Design review: a minibinder against a Janibacter DUF4878 domain-containing protein

Target sequence: MKKIATIIAASALTIGLAGCGGGNDAEKTVETFGQALKDKDFKTVCDTIDPELVKTIEAGSPDGQSCADAMKASEDELTGEIGEDDEINIVKSEIAEDEKTATVTVKNKDDKEQDIKLKKVEDSWKITF

Starting binder sequence: SPSSKNSIIMKIFIKFLKRFRRAGGGFSEKAEAILDKIFDHERNNGDDEEIEKLMKELIKLLN

Predicted complex (target, then binder):
């Protein structure tokens, strides 16, 4: 306690509170989804979307591929949608009164907005339509 | 009137469905008819609400 270590701990705590870009778990799911798309972390992409969509992707896959493997195999088709240089900037979010659905509004670097719909599955927010 | 554009997840999902059908995905005749309607709307008029409705019907049929 005599030195520099105390300052470091306080600074790290403050940075952690401000660094997430949002205050709720629906926004966190959107941030995770967007970062995973940029990183081509398809396992995480599949973990952030509605399990009914995951099940449909896996059921339709020709060789019984997992969701992550199907996305990997479709990487070239997905390139235009993923936007490797695009950032996801959260503008706002709305959580429904029943706390079961949410909408997160995001914008890209050109200030074009889109709405991302989510629903709560178990106790986790998942991206859906 | 809630006209919203197809989200990025909807666009991704449509690309998967196109790939799966090309690969001989074994869709039923009923599922193939729904897919035809979805792709026609995407290509020709972009009615996002109708595409969403048809997609939910497809998911219900496949699951």

All structures and outcomes here are computed, so stronger and weaker describe predictions and not measured affinities.

Round 1. F13H makes the modelled interaction weaker. In the binder's first helix, F13 lies against target L53, T56 and I57. Histidine keeps L53 and I57 and reaches F129, but loses T56. Its smaller, more polar ring is probably a poorer match for this largely hydrophobic surface. F13 stays.

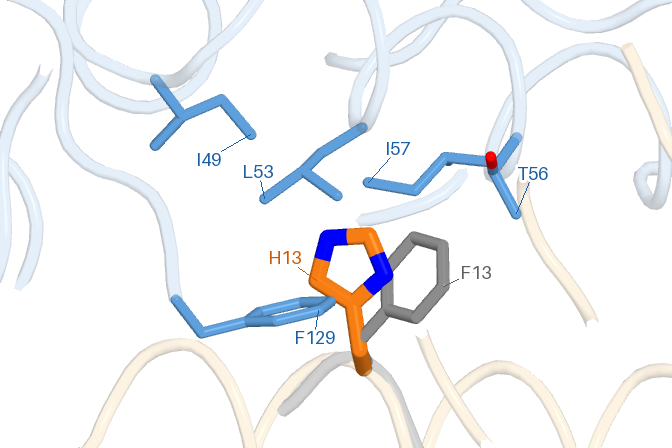
F13H near target L53, T56, I57 and F129, with the old side chain in gray, the new one in orange and target residues in blue. Only one of the repeated predictions is pictured each time, with dashes for its possible hydrogen bonds; a bond that most other predictions lack is treated as absent in the text.

Round 2. With I8L+I9M, the modelled interaction gets stronger. In the first helix, position 8 moves from target F33 and Q114 to E81, I82 and I116, and trades a hydrogen bond to Q114 for a backbone-to-backbone one with D115. M9 keeps isoleucine's contacts with target I49 and I127 and adds F33, T128 and F129. The longer, flexible methionine may fill this hydrophobic site better, though neither edit is tested alone. The gain comes despite a lost salt bridge between binder E52 and target K117, and both edits are carried forward.

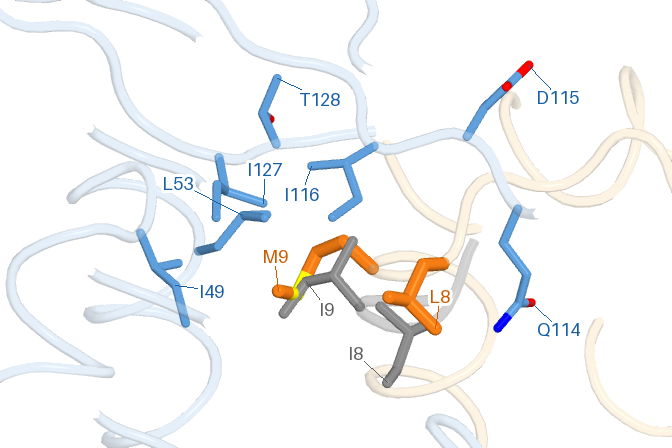
I8L+I9M with target I49, L53, Q114, D115, I116, I127 and T128.

Round 3. F20A weakens the modelled interaction relative to the best design so far. Farther along the first helix, F20 spreads across target I57, G60, S61, P62 and A70, whereas alanine only grazes G60. A methyl group cannot cover the area of a ring, which likely explains the loss. F20 is retained.

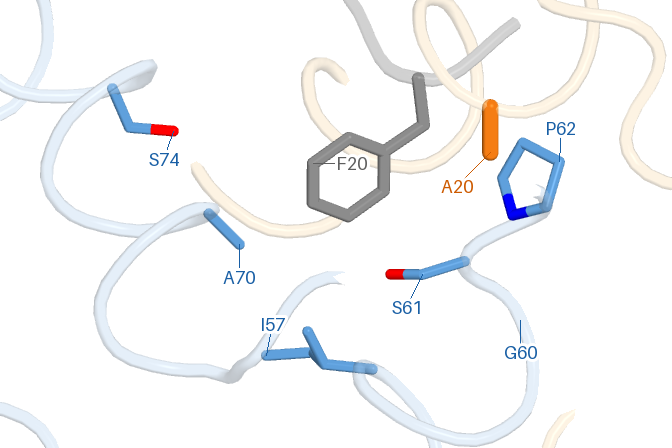
F20A with target I57, G60, S61, P62, A70 and S74.

Round 4. K11R leaves the modelled interaction about the same. Binder K11 already rests against target E81 and hydrogen-bonds to Q114. Arginine does both and adds a salt bridge to E81. The extra pairing may be worth little because charged groups give up favorable contact with water to form it. The edit is not kept.

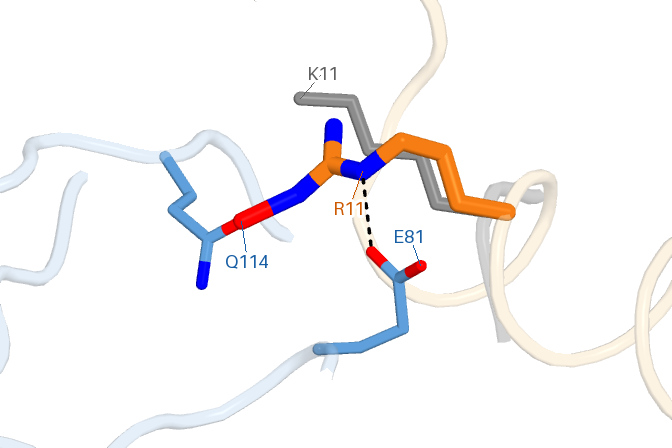
K11R with target E81 and Q114.

Round 5. The modelled interaction gets stronger with L62V. Near the end of the binder's third helix, leucine touches target T56, and valine touches both T56 and K55. Elsewhere, binder M9 reaches target L53, binder R19 hydrogen-bonds to Q65, and binder G26 forms a backbone hydrogen bond with G60, while a few contacts disappear, including R19's salt bridge to target E77. The shorter side chain may let the binder settle differently. V62 joins L8 and M9 in the best design so far.

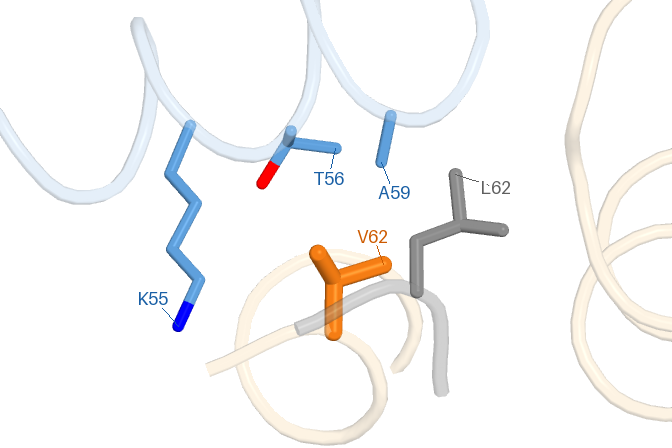
L62V with target K55, T56 and A59.

Round 6. M55L makes no appreciable difference to the modelled interaction. Methionine and leucine both lie against target F129 from the third helix, suggesting that either nonpolar side chain can serve this ring. The binder keeps M55.

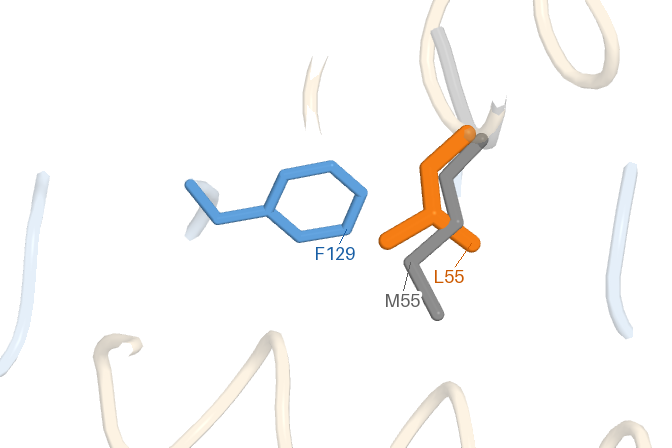
M55L with target F129.

Round 7. After F16V, the modelled interaction is essentially unchanged. In the first helix, F16 contacts target I57, A70, M71 and S74, while valine only brushes M71, S74 and L78. Neighboring binder R19 rearranges, giving up two hydrogen bonds but gaining another and a salt bridge to target E77. The contacts do not clearly explain why losing the ring costs so little. F16 remains.

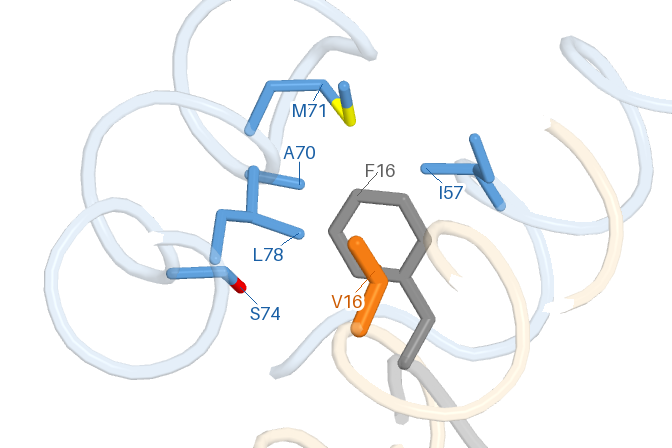
F16V with target I57, A70, M71, S74 and L78.

Round 8. M10E+K60R holds the modelled interaction about level. Glutamate at binder position 10 touches target F129 as methionine did, and neither lysine nor arginine at binder position 60 has a lasting target contact. Tolerance of a charge suggests that position 10 is partly exposed to water. Neither edit is adopted.

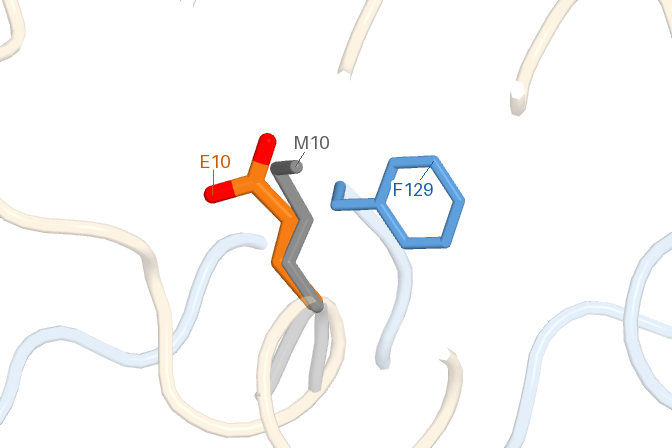
M10E with target F129.

Round 9. K11R, now on the design containing V62, again leaves the modelled interaction much as it was. Arginine preserves the contact with target E81 and the hydrogen bond to Q114, and once more adds the E81 salt bridge. That bridge brings no net benefit in either background, so K11 stays.

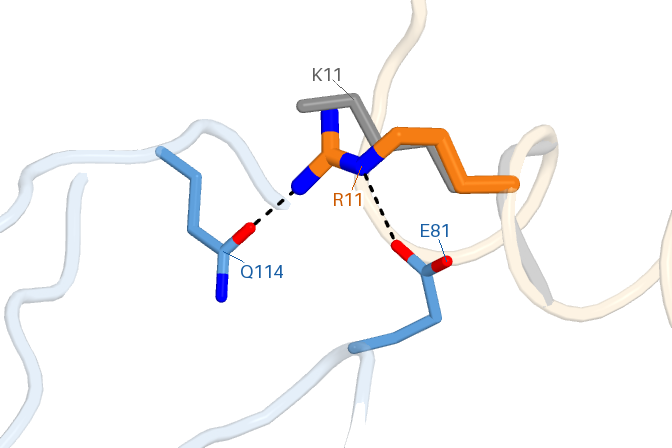
K11R with target E81 and Q114.

Round 10. With K11R+I59V, the modelled interaction stays about the same. R11 forms its usual salt bridge to target E81. In the third helix, I59 contacts target E52, T56 and F129, and valine keeps the first two while exchanging F129 for L53. Since K11R alone has little effect, a slightly smaller branched hydrophobe seems adequate at position 59. The pair is set aside.

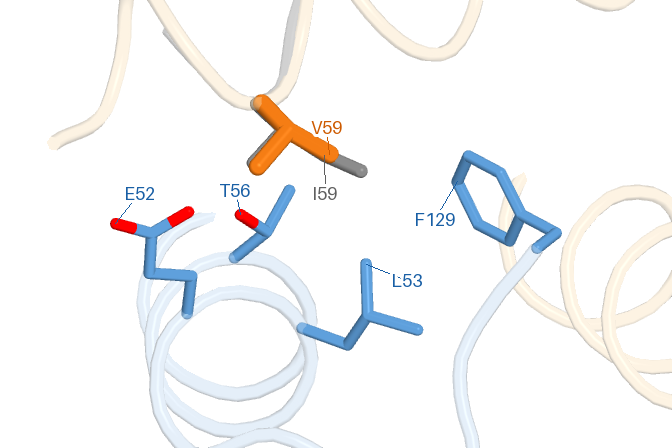
I59V with target E52, L53, T56 and F129.

Round 11. M9Q+E52S makes the modelled interaction much weaker. Glutamine loses methionine's contacts with target F33, I49 and L53. It keeps I127, T128 and F129, picks up I116 and K117, and hydrogen-bonds to the T128 backbone. Binder E52 only skims target F129, and serine makes no lasting contact. Putting a polar amide in place of a well-packed hydrophobe is the likelier cause, although the two edits are not separated. Both are dropped.

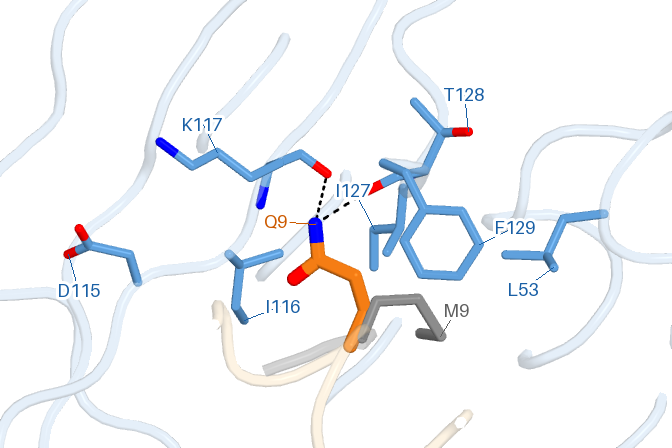
M9Q with target L53, D115, I116, K117, I127, T128 and F129.

Round 12. The modelled interaction becomes much weaker under L58N+I59K. Binder L58 rests on target T56, and asparagine loses that contact. K59 forms a salt bridge to target E52 but gives up isoleucine's packing against E52, T56 and F129. One charge pair apparently cannot replace this nonpolar face of the third helix, though either edit could account for most of the loss. L58 and I59 stay.

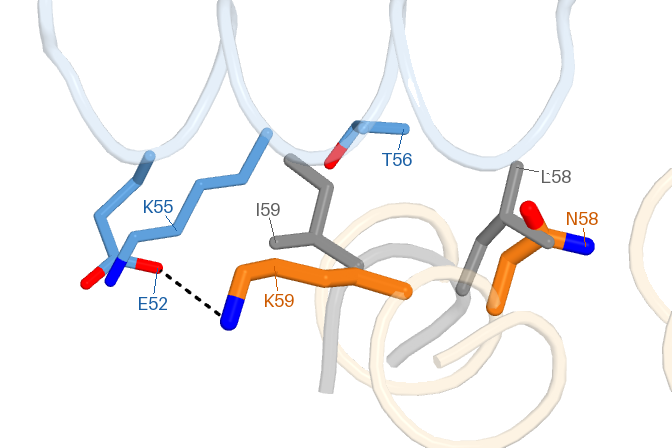
L58N+I59K with target E52, K55 and T56, the old binder laid onto the new pose.

Round 13. M10E+R19Q produces no clear change in the modelled interaction. Binder E10 again touches target F129. In the first helix, R19 hydrogen-bonds to target Q65 and S74, and the shorter, neutral glutamine keeps only the S74 bond. Neither the positive charge nor the Q65 bond appears essential. The best design so far stands.

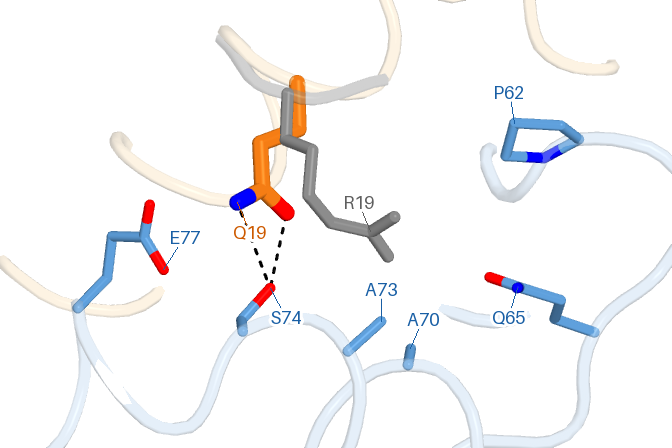
R19Q with target P62, Q65, A70, A73, S74 and E77.

Round 14. E52D leaves the modelled interaction about where it was. At this third-helix position of the binder, glutamate and aspartate both make only glancing contact with target F129. Shortening the side chain probably has little to disturb, and the edit is not carried forward.

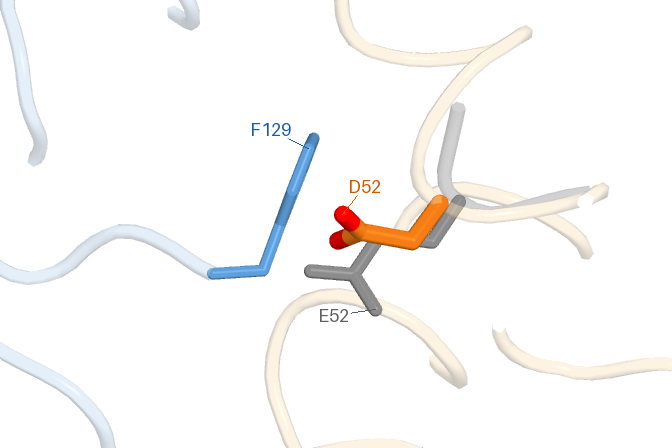
Binder edit E52D with target F129.

Round 15. For S7A+F27Y, the modelled interaction is roughly unchanged. Both are loop positions in the binder. Serine and alanine at position 7 each skim target D115, K117 and F129, with only serine reaching T128. F27 lies on target T56, A59 and G60, while tyrosine keeps the last two and hydrogen-bonds to the T56 backbone. This may be an even trade of packing for a polar contact. Neither edit is kept.

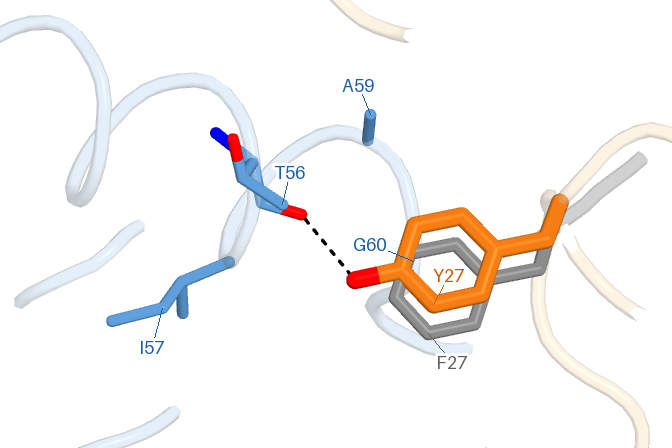
F27Y with target T56, I57, A59 and G60.

Round 16. F20H+M55I gives a weaker modelled interaction. Histidine retains F20's contacts with target G60 and S61 but loses I57 and P62. Binder I55 still rests on target F129, as methionine did. Together with F20A, this suggests that position 20 needs a broad nonpolar ring, although a cost from M55I cannot be excluded. The pair is discarded.

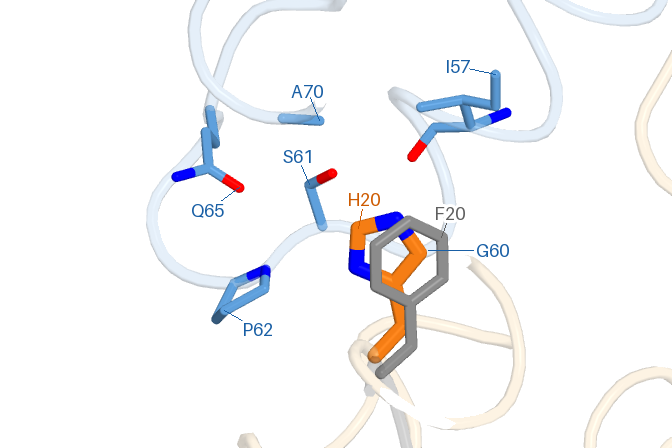
F20H with target I57, G60, S61, P62, Q65 and A70.

Round 17. The modelled interaction gets weaker with F16I+I59P. Binder I16 keeps target I57, M71 and S74, losing only A70. P59 no longer reaches target F129 and has just faint contact with E52, L53 and T56. Proline also lacks the backbone NH that helical hydrogen bonding needs. Because valine is tolerated at position 16, I59P is the more plausible cause, though it is not tested alone. Neither edit is retained.

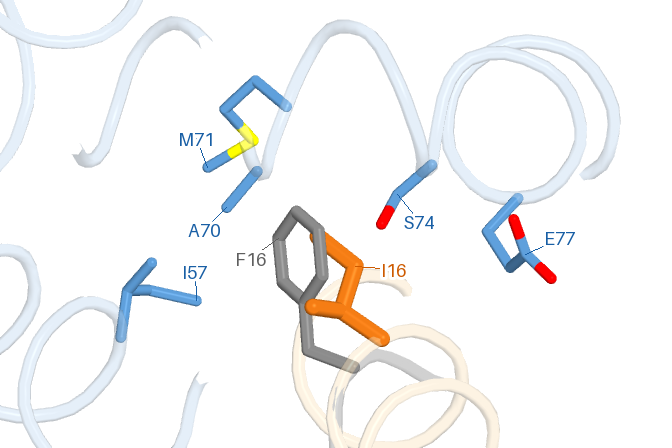
F16I with target I57, A70, M71, S74 and E77.

Round 18. F16L+E52D keeps the modelled interaction about the same. Binder L16 holds on to target I57 and M71 and gains L78 in place of A70 and S74. Binder D52 grazes target F129, as glutamate does. This supports the view that position 16 can do without an aromatic ring. The edits are not adopted.

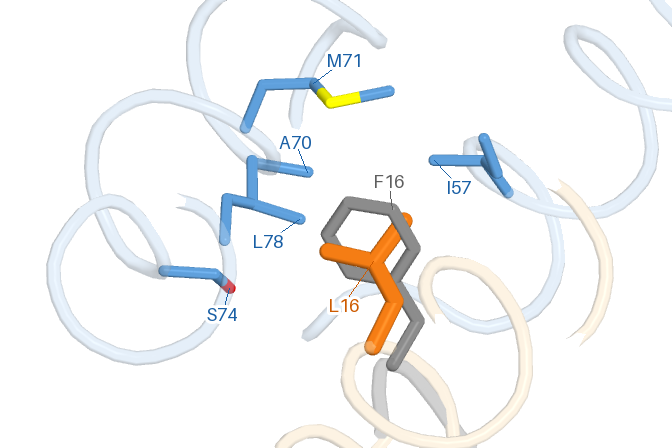
F16L with target I57, A70, M71, S74 and L78.

The best design overall comes from round 5 and carries I8L+I9M+L62V. Its modelled interaction is much stronger than that of the starting binder, and its interface is predicted with confidence.

Final binder sequence: SPSSKNSLMMKIFIKFLKRFRRAGGGFSEKAEAILDKIFDHERNNGDDEEIEKLMKELIKLVN

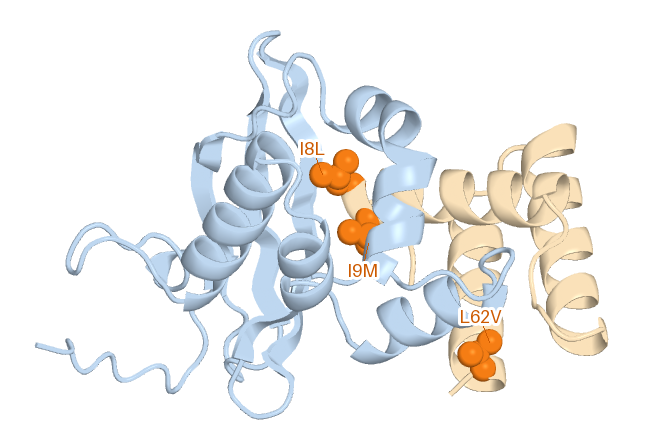
The final complex, with the target in pale blue, the binder in pale orange and the side chains that differ from the start as orange spheres.

The predictions favor a binder whose first helix presents a continuous nonpolar face. Binder M9 reaches among target F33, I49, L53 and I127, while its partner L8 lies on I82 and I116 and pairs its backbone with D115. Phenylalanine is favored at binder position 13, over target L53, T56 and I57, and at position 20, over I57 and the G60 to P62 stretch. Position 16 is more forgiving and accepts valine or leucine.

On the third helix, the predictions favor nonpolar side chains against target T56 and F129: leucine at 58, isoleucine or valine at 59, valine over leucine at 62, and methionine or leucine at 55. Binder positions 7, 10, 11, 19, 27, 52 and 60 tolerate at least one substitution with little predicted effect.

The changes to avoid are histidine at 13, a small or polar residue at 20 and, on the evidence of paired edits, polar residues at 9, 58 and 59 or proline at 59. In these models, a new salt bridge or hydrogen bond does not make up for lost hydrophobic packing.